The target is the autoproteolytic subunit of translesion error-prone DNA polymerase V from Candidatus Dojkabacteria bacterium: MHLIKPKKQQSKKQILFLSPVQAGFPNPADGDIESMLDLNEYLIEHPAATYFVKVKGNSMQDVHIYDGDILIVDRSLEPRHDAIVVASIDGDFTVKRLYKKDGKVKLIPANKDFSDITPKEYEDFQIWGVVKHVIHSY

The starting binder is a 114-residue nanobody: QVQLVESGGGLVQVGGSLRLSCVVSGSTFSTNAVGWYRQAPGKRREMVADIMTNGVTFYAGSVKGRFTISRDNAKKTSYLQMNNVKPEDTGVYYCRLSNVNTYWGQGTQVTVSS

The predicted pose of the binder on its target:
């Protein structure tokens, strides 16, 4: 697992266009500016506990997490049922949906070609952090 | 029933050192990550340091190089060694035990004075 720690930087606001774009390009001079956005403020709630994680594989493609995507992961959050988590089993890291209900714990892929994972009692199972955002590049 | 008890807080002079302890009972300490968090008055609780079950550590940038987290699985205890403390280190320090479920201690006060 390759971890990238967000750098603490001064606020850098960028233009946020709130109206849907149907044709042409948004133009600041045409009054398309609705707000200002700082991606660090928008994406990172707990900077000290937040990491960027590069995705390998396609077990989560049905929730639009693809190979090569960057996850924004918060290690300070309590993982709730149905959260998307970064977890490890005996040191092997994976991204899955957490099933945490009725005393059962398992990791569920978002891809029919992959099987659910139920950690065994002899395995070192760790929920490392909760996925808050995905950055997908074309 | 899981209980976390922090101790070792108190008054410390700027530039000084202090060692916090977190003793865990009623839980599988060795299967959980241990974290230390702090909260200053009027501010949100923030992560200070974290140590995984395998000993890998993570630190907030504001304390890296000054604080050291450790764990002793046999004693079900985590330690936070605070060196070269600064006024901004003042706050209530909480121990956190986490994996599937998250547990918190009640906190220990650290006050850095000049």
């Amino acid at each position: 697992m390759h971890l990238i720690k967000p750098k603490k930087q001064q606020s850098k606001k960028q233009i946020l266009f709130l109206s849907p774009v149907q044709a042409g390009f948004p133009n600041p001079a045409d009054g398309d500016i609705e707000s200002m956005l700082d991606l660090n403020e928008y994406l990172i709630e707990h900077p000290a506990a937040t990491y960027f994680v590069k995705v390998k594989g396609n077990s989560m493609q049905d929730v639009h997490i693809y190979d090569g995507d960057i996850l924004i992961v918060d290690r300070s959050l309590e993982p709730r049922h149905d959260a998307i988590v970064v977890a490890s089993i005996d040191g092997d890291f994976t991204v899955k949906r957490l099933y945490k209900k009725d005393g059962k714990v398992k990791l569920i892929p978002a891809n029919k070609d992959f099987s659910d994972i139920t950690p065994k009692e002899y395995e070192d199972f760790q929920i490392w952090g909760v996925v808050k955002h995905v950055i997908h590049s074309y | 029933q899981v209980q976390l008890v922090e101790s070792g807080g108190g008054l410390v002079q700027v530039g000084g050192s202090l060692r916090l302890s977190c003793v865990v009972s009623g839980s599988t300490f060795s299967t959980n990550a241990v974290g230390w968090y702090r909260q200053a008055p009027g501010k949100r609780r923030e992560m200070v340091a974290d140590i995984m079950t395998n000993g890998v550590t993570f630190y907030a940038g504001s304390v890296k190089g000054r604080f050291t987290i450790s764990r002793d699985n046999a004693k079900k205890t985590s330690y936070l060694q605070m060196n070269n403390v600064k006024p901004e280190d003042t706050g209530v320090y909480y121990c956190r035990l986490s994996n599937v479920n998250t547990y918190w201690g009640q906190g220990t006060q650290v006050t850095v004075s000049s």

Residues are numbered sequentially along each chain, not by an antibody scheme. The site includes the target strand F125–W128 and the target loop R75–P79. Binder residues T31, M52, T53, N99 and V100 meet the strand, while Y37, D50, R96 and T102 meet the loop. All structures and effects on binding described here are computed predictions, not laboratory measurements.

## Trial 1: T31, T53 and R96

Together, T31→V, T53→R and R96→F are predicted to weaken binding greatly, so the starting nanobody remains the working design. Both threonines originally contact target Q126, and binder R96 hydrogen-bonds to the backbone of target R75, S76 and L77. Phenylalanine cannot supply those bonds, but the variant has no reliable binding geometry, and no single mutation can be blamed.

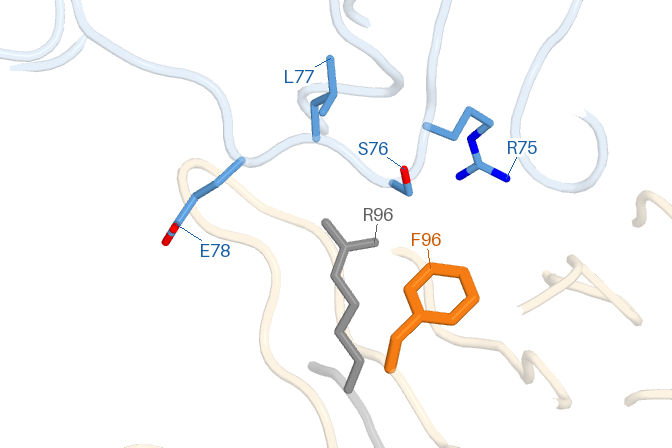
R96→F is shown beside target R75–E78, with the old side chain gray, the new one orange and target residues blue. The close-ups each come from a single predicted structure, whose polar contacts are dashed; the text follows the consensus of the predictions, so the two can differ.

## Trial 2: A33

A33→I in CDR1 increases predicted affinity and enters the working design. Alanine only grazes target Q126, whereas isoleucine rests against it, probably filling spare space. Nearby, binder T53 gains hydrogen bonds to Q126, while binder T31 loses its bond and N99 its packing with that residue.

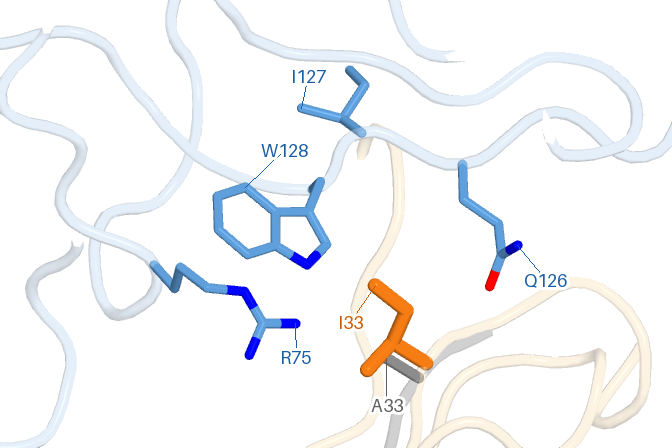
A33→I is shown with target R75 and Q126–W128.

## Trial 3: V100

V100→L in CDR3 scores about level with the working design and is not kept. Leucine retains valine's contacts with target K100 and V105 and also reaches L98 and F125. The added nonpolar contact may be offset by losses elsewhere: binder R44 gives up a salt bridge to target E45, and binder N101 a hydrogen bond to target K100.

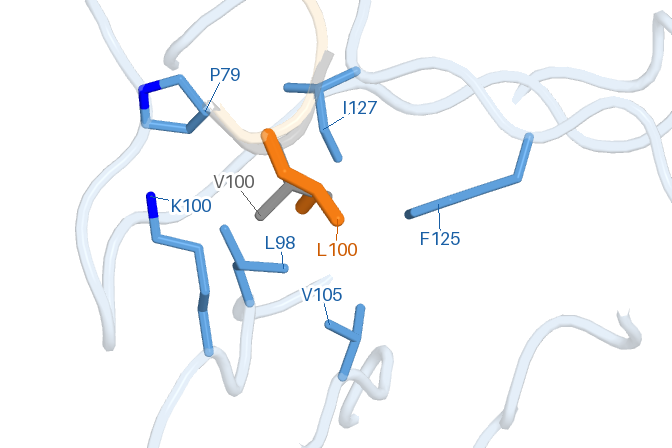
V100→L is shown among target L98, K100, V105 and F125.

## Trial 4: R96, V100 and N101

The variant with R96→M, V100→R and N101→H is a far poorer predicted binder and is discarded. It cannot be placed reliably on the target. Methionine lacks arginine's hydrogen-bond donors for the target loop, and the new arginine would sit near positively charged target K100, the former partner of binder N101. Any of the three mutations could contribute.

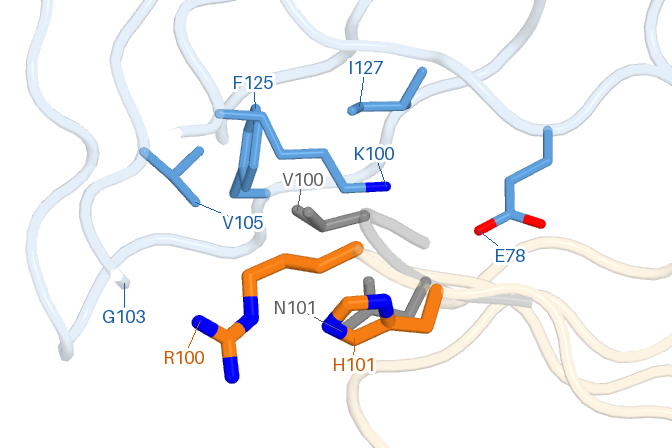
V100→R and N101→H are overlaid on the earlier pose, near target E78, K100 and V105.

## Trial 5: V100

V100→Y leaves predicted affinity essentially unchanged, and valine stays. Tyrosine lies against target V105, F125 and I127 and preserves the backbone hydrogen bond to target K100, although binder N101 loses its own bond there. This nonpolar patch appears to accept larger side chains without rewarding them.

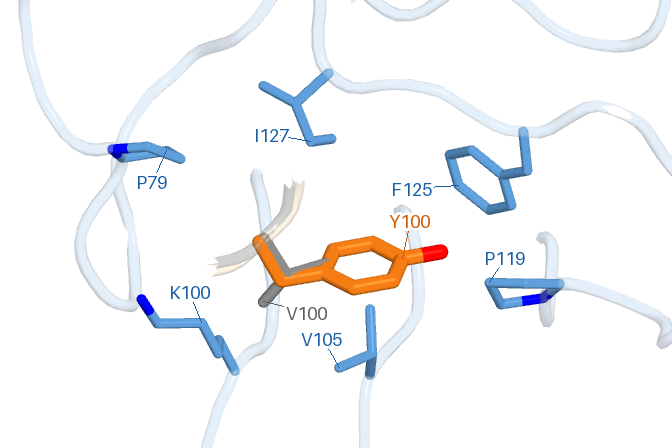
V100→Y is shown with target K100, V105, F125 and I127.

## Trial 6: I33, D50 and Y59

The combination I33→G, D50→R and Y59→D scores far below the working design and is dropped. No dependable complex emerges. Glycine removes the side chain that meets target Q126, and arginine replaces the salt bridge to target R75 with a likely repulsion. Binder Y59 has only marginal contact with target Y51, so its part is harder to judge.

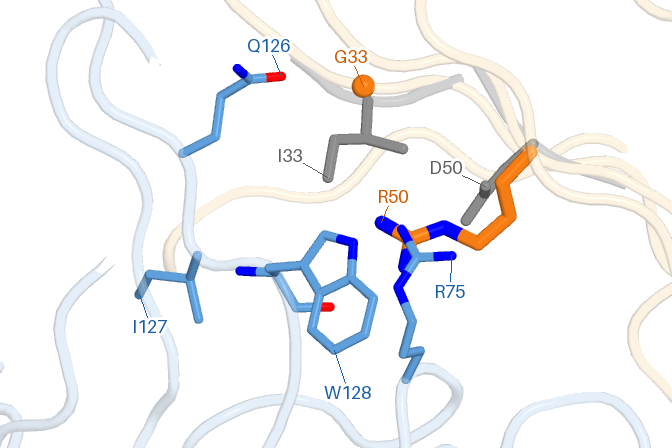
D50→R and I33→G are overlaid on the earlier pose, beside target R75 and Q126–W128.

## Trial 7: T31

With T31→S, predicted binding is about the same, and the mutation is not retained. Threonine only brushes target F125 and Q126 in the working design, and serine brushes F125. The lost methyl group seems to contribute little.

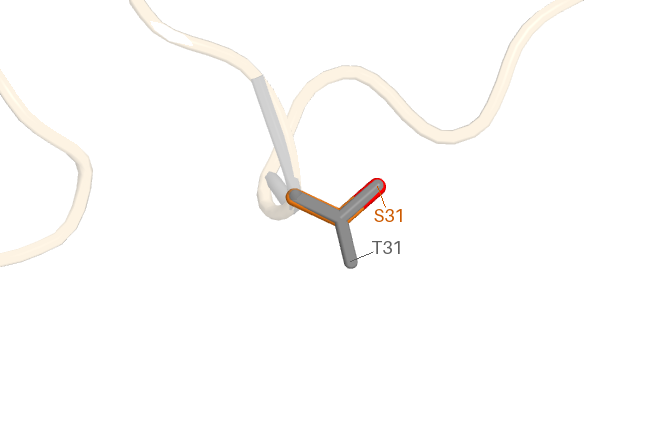
T31→S is shown with no target residue close enough to draw.

## Trial 8: T53

T53→N in CDR2 is neither superior nor inferior by the score, so threonine remains. Asparagine keeps the hydrogen bonds and packing with target Q126 but lacks the bond to target D124. New contacts from binder R44 to the backbone of target E45, and from binder N99 to Q126, may compensate.

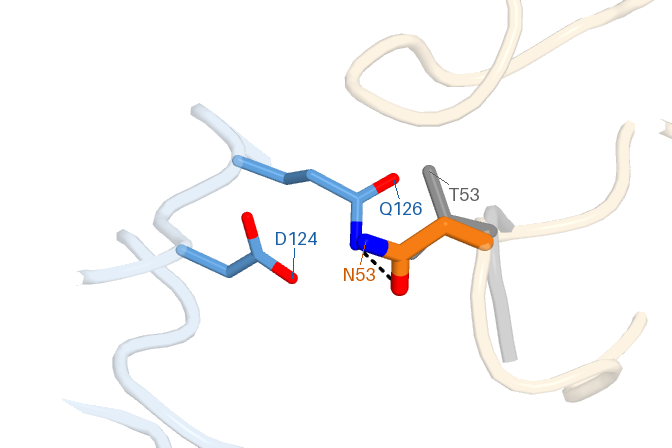
T53→N is shown with target D124 and Q126.

## Trial 9: D50, R96 and N99

Introducing D50→R, R96→L and N99→I sharply decreases predicted affinity, and none is kept. The original side chains form the salt bridge to target R75 and hydrogen bonds to the backbone of both the target loop and the strand. The replacements cannot reproduce this polar network, which may be why the binder's position is uncertain.

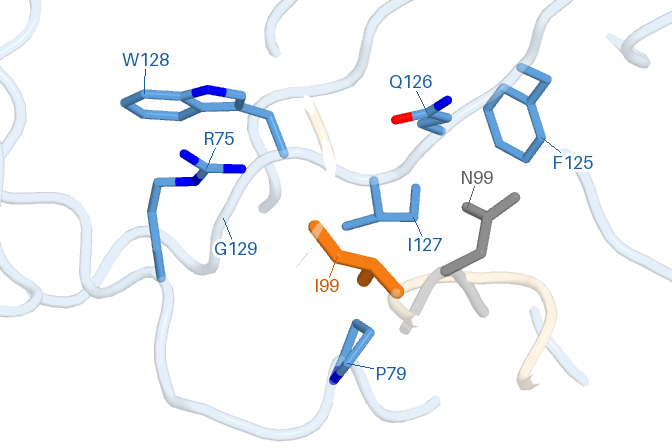
N99→I is shown with target P79 and F125–W128.

## Trial 10: N99

On its own, N99→G is predicted to weaken binding greatly and is rejected. Asparagine hydrogen-bonds to the backbone of target F125 and I127, while glycine scarcely reaches target P79 and I127. A new contact between binder I33 and target W128 does not make up the difference, suggesting that bonding to the strand backbone is a major anchor.

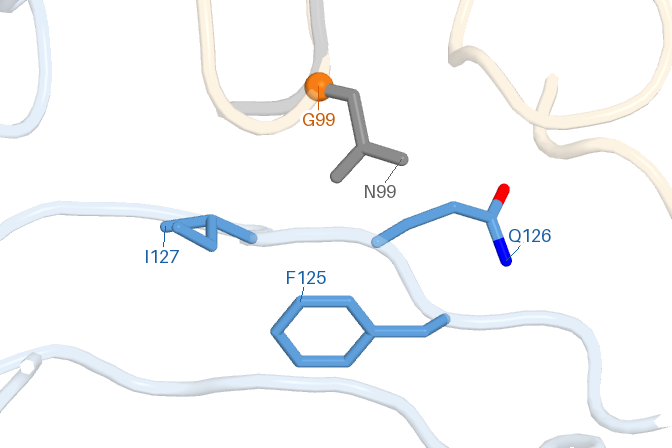
N99→G is shown beside target F125–I127.

## Trial 11: R96

R96→D alone scores far below the working design, which keeps its arginine. The variant has no trustworthy placement. Aspartate cannot donate arginine's hydrogen bonds to the backbone of target R75 and S76, and it brings negative charge toward target E78. The charge reversal is a plausible cause.

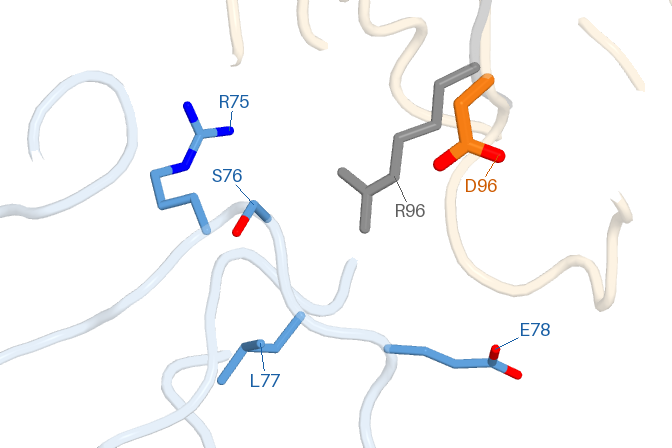
R96→D is overlaid on the earlier pose, beside target R75–E78.

## Trial 12: T31, D50 and R96

T31→K, D50→Y and R96→Y yield a much poorer predicted binder, which is set aside. Two bulky rings replace the charged residues that engage target R75 and S76, and lysine enters a peripheral position. Lost polar bonds or crowding could be responsible, but the modelled complex is too uncertain to tell.

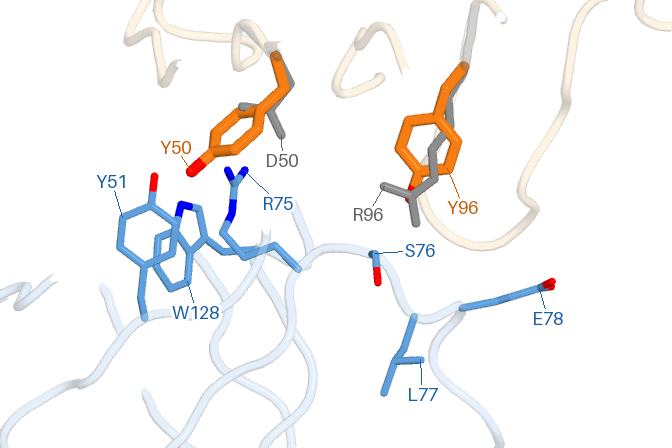
R96→Y and D50→Y are overlaid on the earlier pose, near target Y51, R75, S76 and W128.

## Trial 13: T53

After T53→E, predicted affinity decreases steeply, and the mutation is discarded. Threonine hydrogen-bonds to target D124 and Q126, whereas the glutamate variant finds no convincing fit. Because neutral asparagine is tolerated here, repulsion from D124 is a reasonable explanation, though the extra length may also matter.

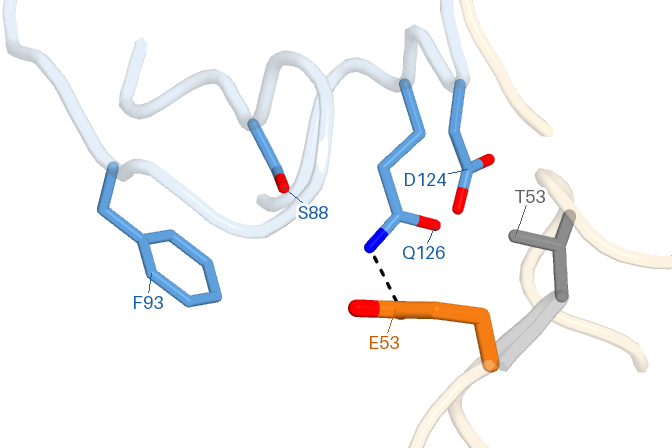
T53→E is shown with target S88, F93, D124 and Q126.

## Trial 14: T102

T102→S in CDR3 makes no appreciable difference to predicted binding and is not adopted. Threonine sits against target E78, which serine hardly reaches. Binder V100 gains contact with target F125, while binder R96 loses packing with target S76. Threonine's contact therefore seems to be of modest value.

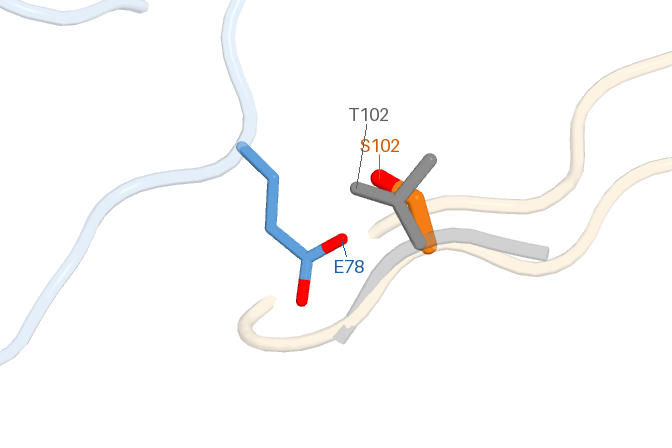
T102→S is shown beside target E78.

## Trial 15: I33, T53 and N101

The variant carrying I33→G, T53→S and N101→D is far inferior by the score and is dropped. Serine keeps the hydrogen bonds to target D124 and Q126, but both it and glycine lose close packing with Q126. Aspartate forms a salt bridge with target K100, yet also lies near the like charge of target E78. Lost packing, repulsion or both may outweigh the new bridge.

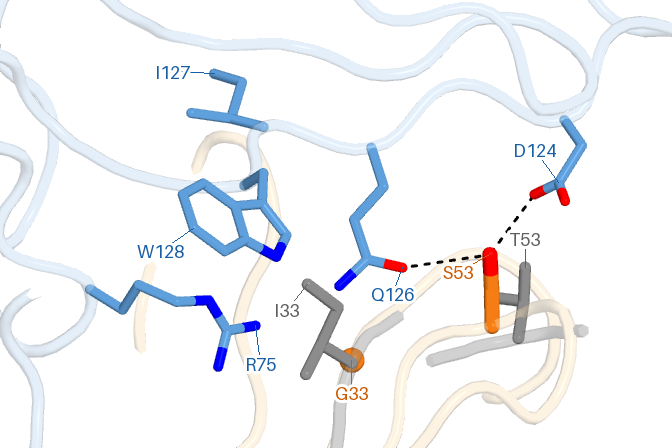
T53→S and I33→G are shown with target D124, Q126 and W128.

## Trial 16: T31, Y59 and N99

T31→L, Y59→R and N99→L together are predicted to weaken binding severely, leaving the working design unchanged. The variant's orientation is unresolved. Binder T31 and Y59 make little contact beforehand, so suspicion falls on losing the N99 bonds to the target strand. This agrees with trial 10, although the mutation is not isolated here.

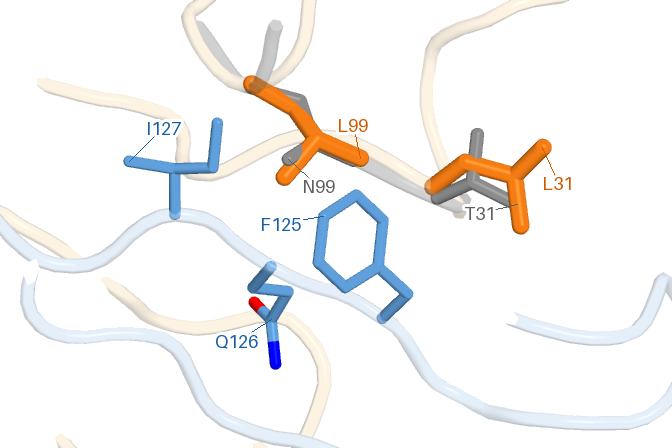
N99→L and T31→L are overlaid on the earlier pose, beside target F125–I127.

## Trial 17: T102

T102→L scores above the working design and is carried forward. Leucine lies against target E78, as threonine does. Binder R44 gains a hydrogen bond to the backbone of target E45, and binder R96 loses packing with target S76. These contacts do not clearly explain the gain, though leucine may cover more of the nonpolar stem of E78.

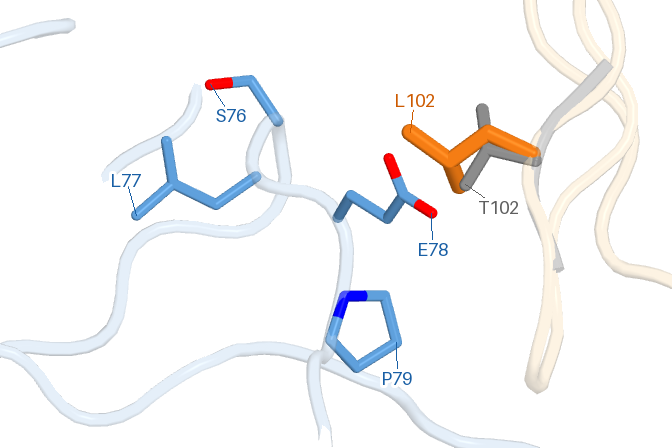
T102→L is shown with target S76–P79.

## Trial 18: R96, N99 and L102

R96→K, N99→Q and L102→F are jointly predicted to strengthen binding, and all three are kept. Phenylalanine extends leucine's contact with target E78 across S76–P79, and its backbone hydrogen-bonds to E78. Glutamine keeps a bond to the backbone of target F125, lies against F125 and Q126, and pairs backbone to backbone with I127. Lysine preserves the positive charge but gives up arginine's bonds to the loop.

Elsewhere, binder T31 regains its backbone bond to target Q126, while binder T53 loses its bonds to Q126 and settles against target D124. Broader packing plausibly outweighs the lost bonds, but no one mutation can be credited.

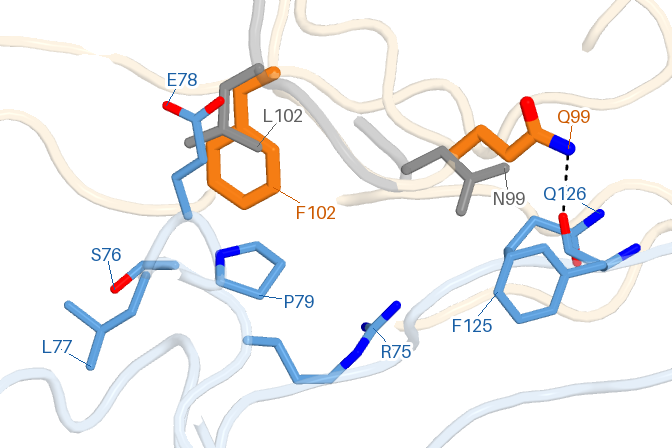
L102→F and N99→Q are shown with target R75–P79, F125 and Q126.

## Final design

The best design overall carries A33→I, R96→K, N99→Q and T102→F. It is a far better predicted binder than the starting nanobody, and its interface is modelled with confidence.

Its sequence is: QVQLVESGGGLVQVGGSLRLSCVVSGSTFSTNIVGWYRQAPGKRREMVADIMTNGVTFYAGSVKGRFTISRDNAKKTSYLQMNNVKPEDTGVYYCKLSQVNFYWGQGTQVTVSS

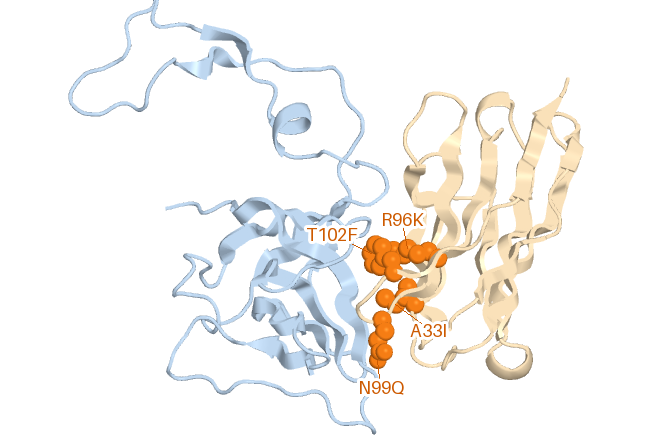
The whole final complex is shown with the target pale blue, the binder pale orange and side chains that differ from the start as orange spheres.

## What the target favors

Along the target strand, the predictions favor an amide side chain at binder position 99 that can hydrogen-bond to the backbone, supported by isoleucine at 33 against target Q126. Binder position 53 suits a neutral polar residue such as threonine or asparagine. Valine suffices at binder position 100, with N101 beside it bonding to target K100.

At the target loop, they favor a large hydrophobic residue at binder position 102 and apparently a positive charge at 96. Every well-scoring design also keeps binder D50 opposite target R75, although it is never changed alone. The final interface further includes binder F58 against target L3, Y51, R75 and W128, binder M52 against target F93 and W128, and framework residues Y37, R44 and M47, none of them tested by mutation.

The clearest changes to avoid are glycine at binder position 99, aspartate at 96 and glutamate at 53, each of which greatly lowers predicted affinity on its own. Uncharged residues at 96, aliphatic residues at 99, glycine at 33 and replacement of D50 also score poorly, but only as parts of combinations.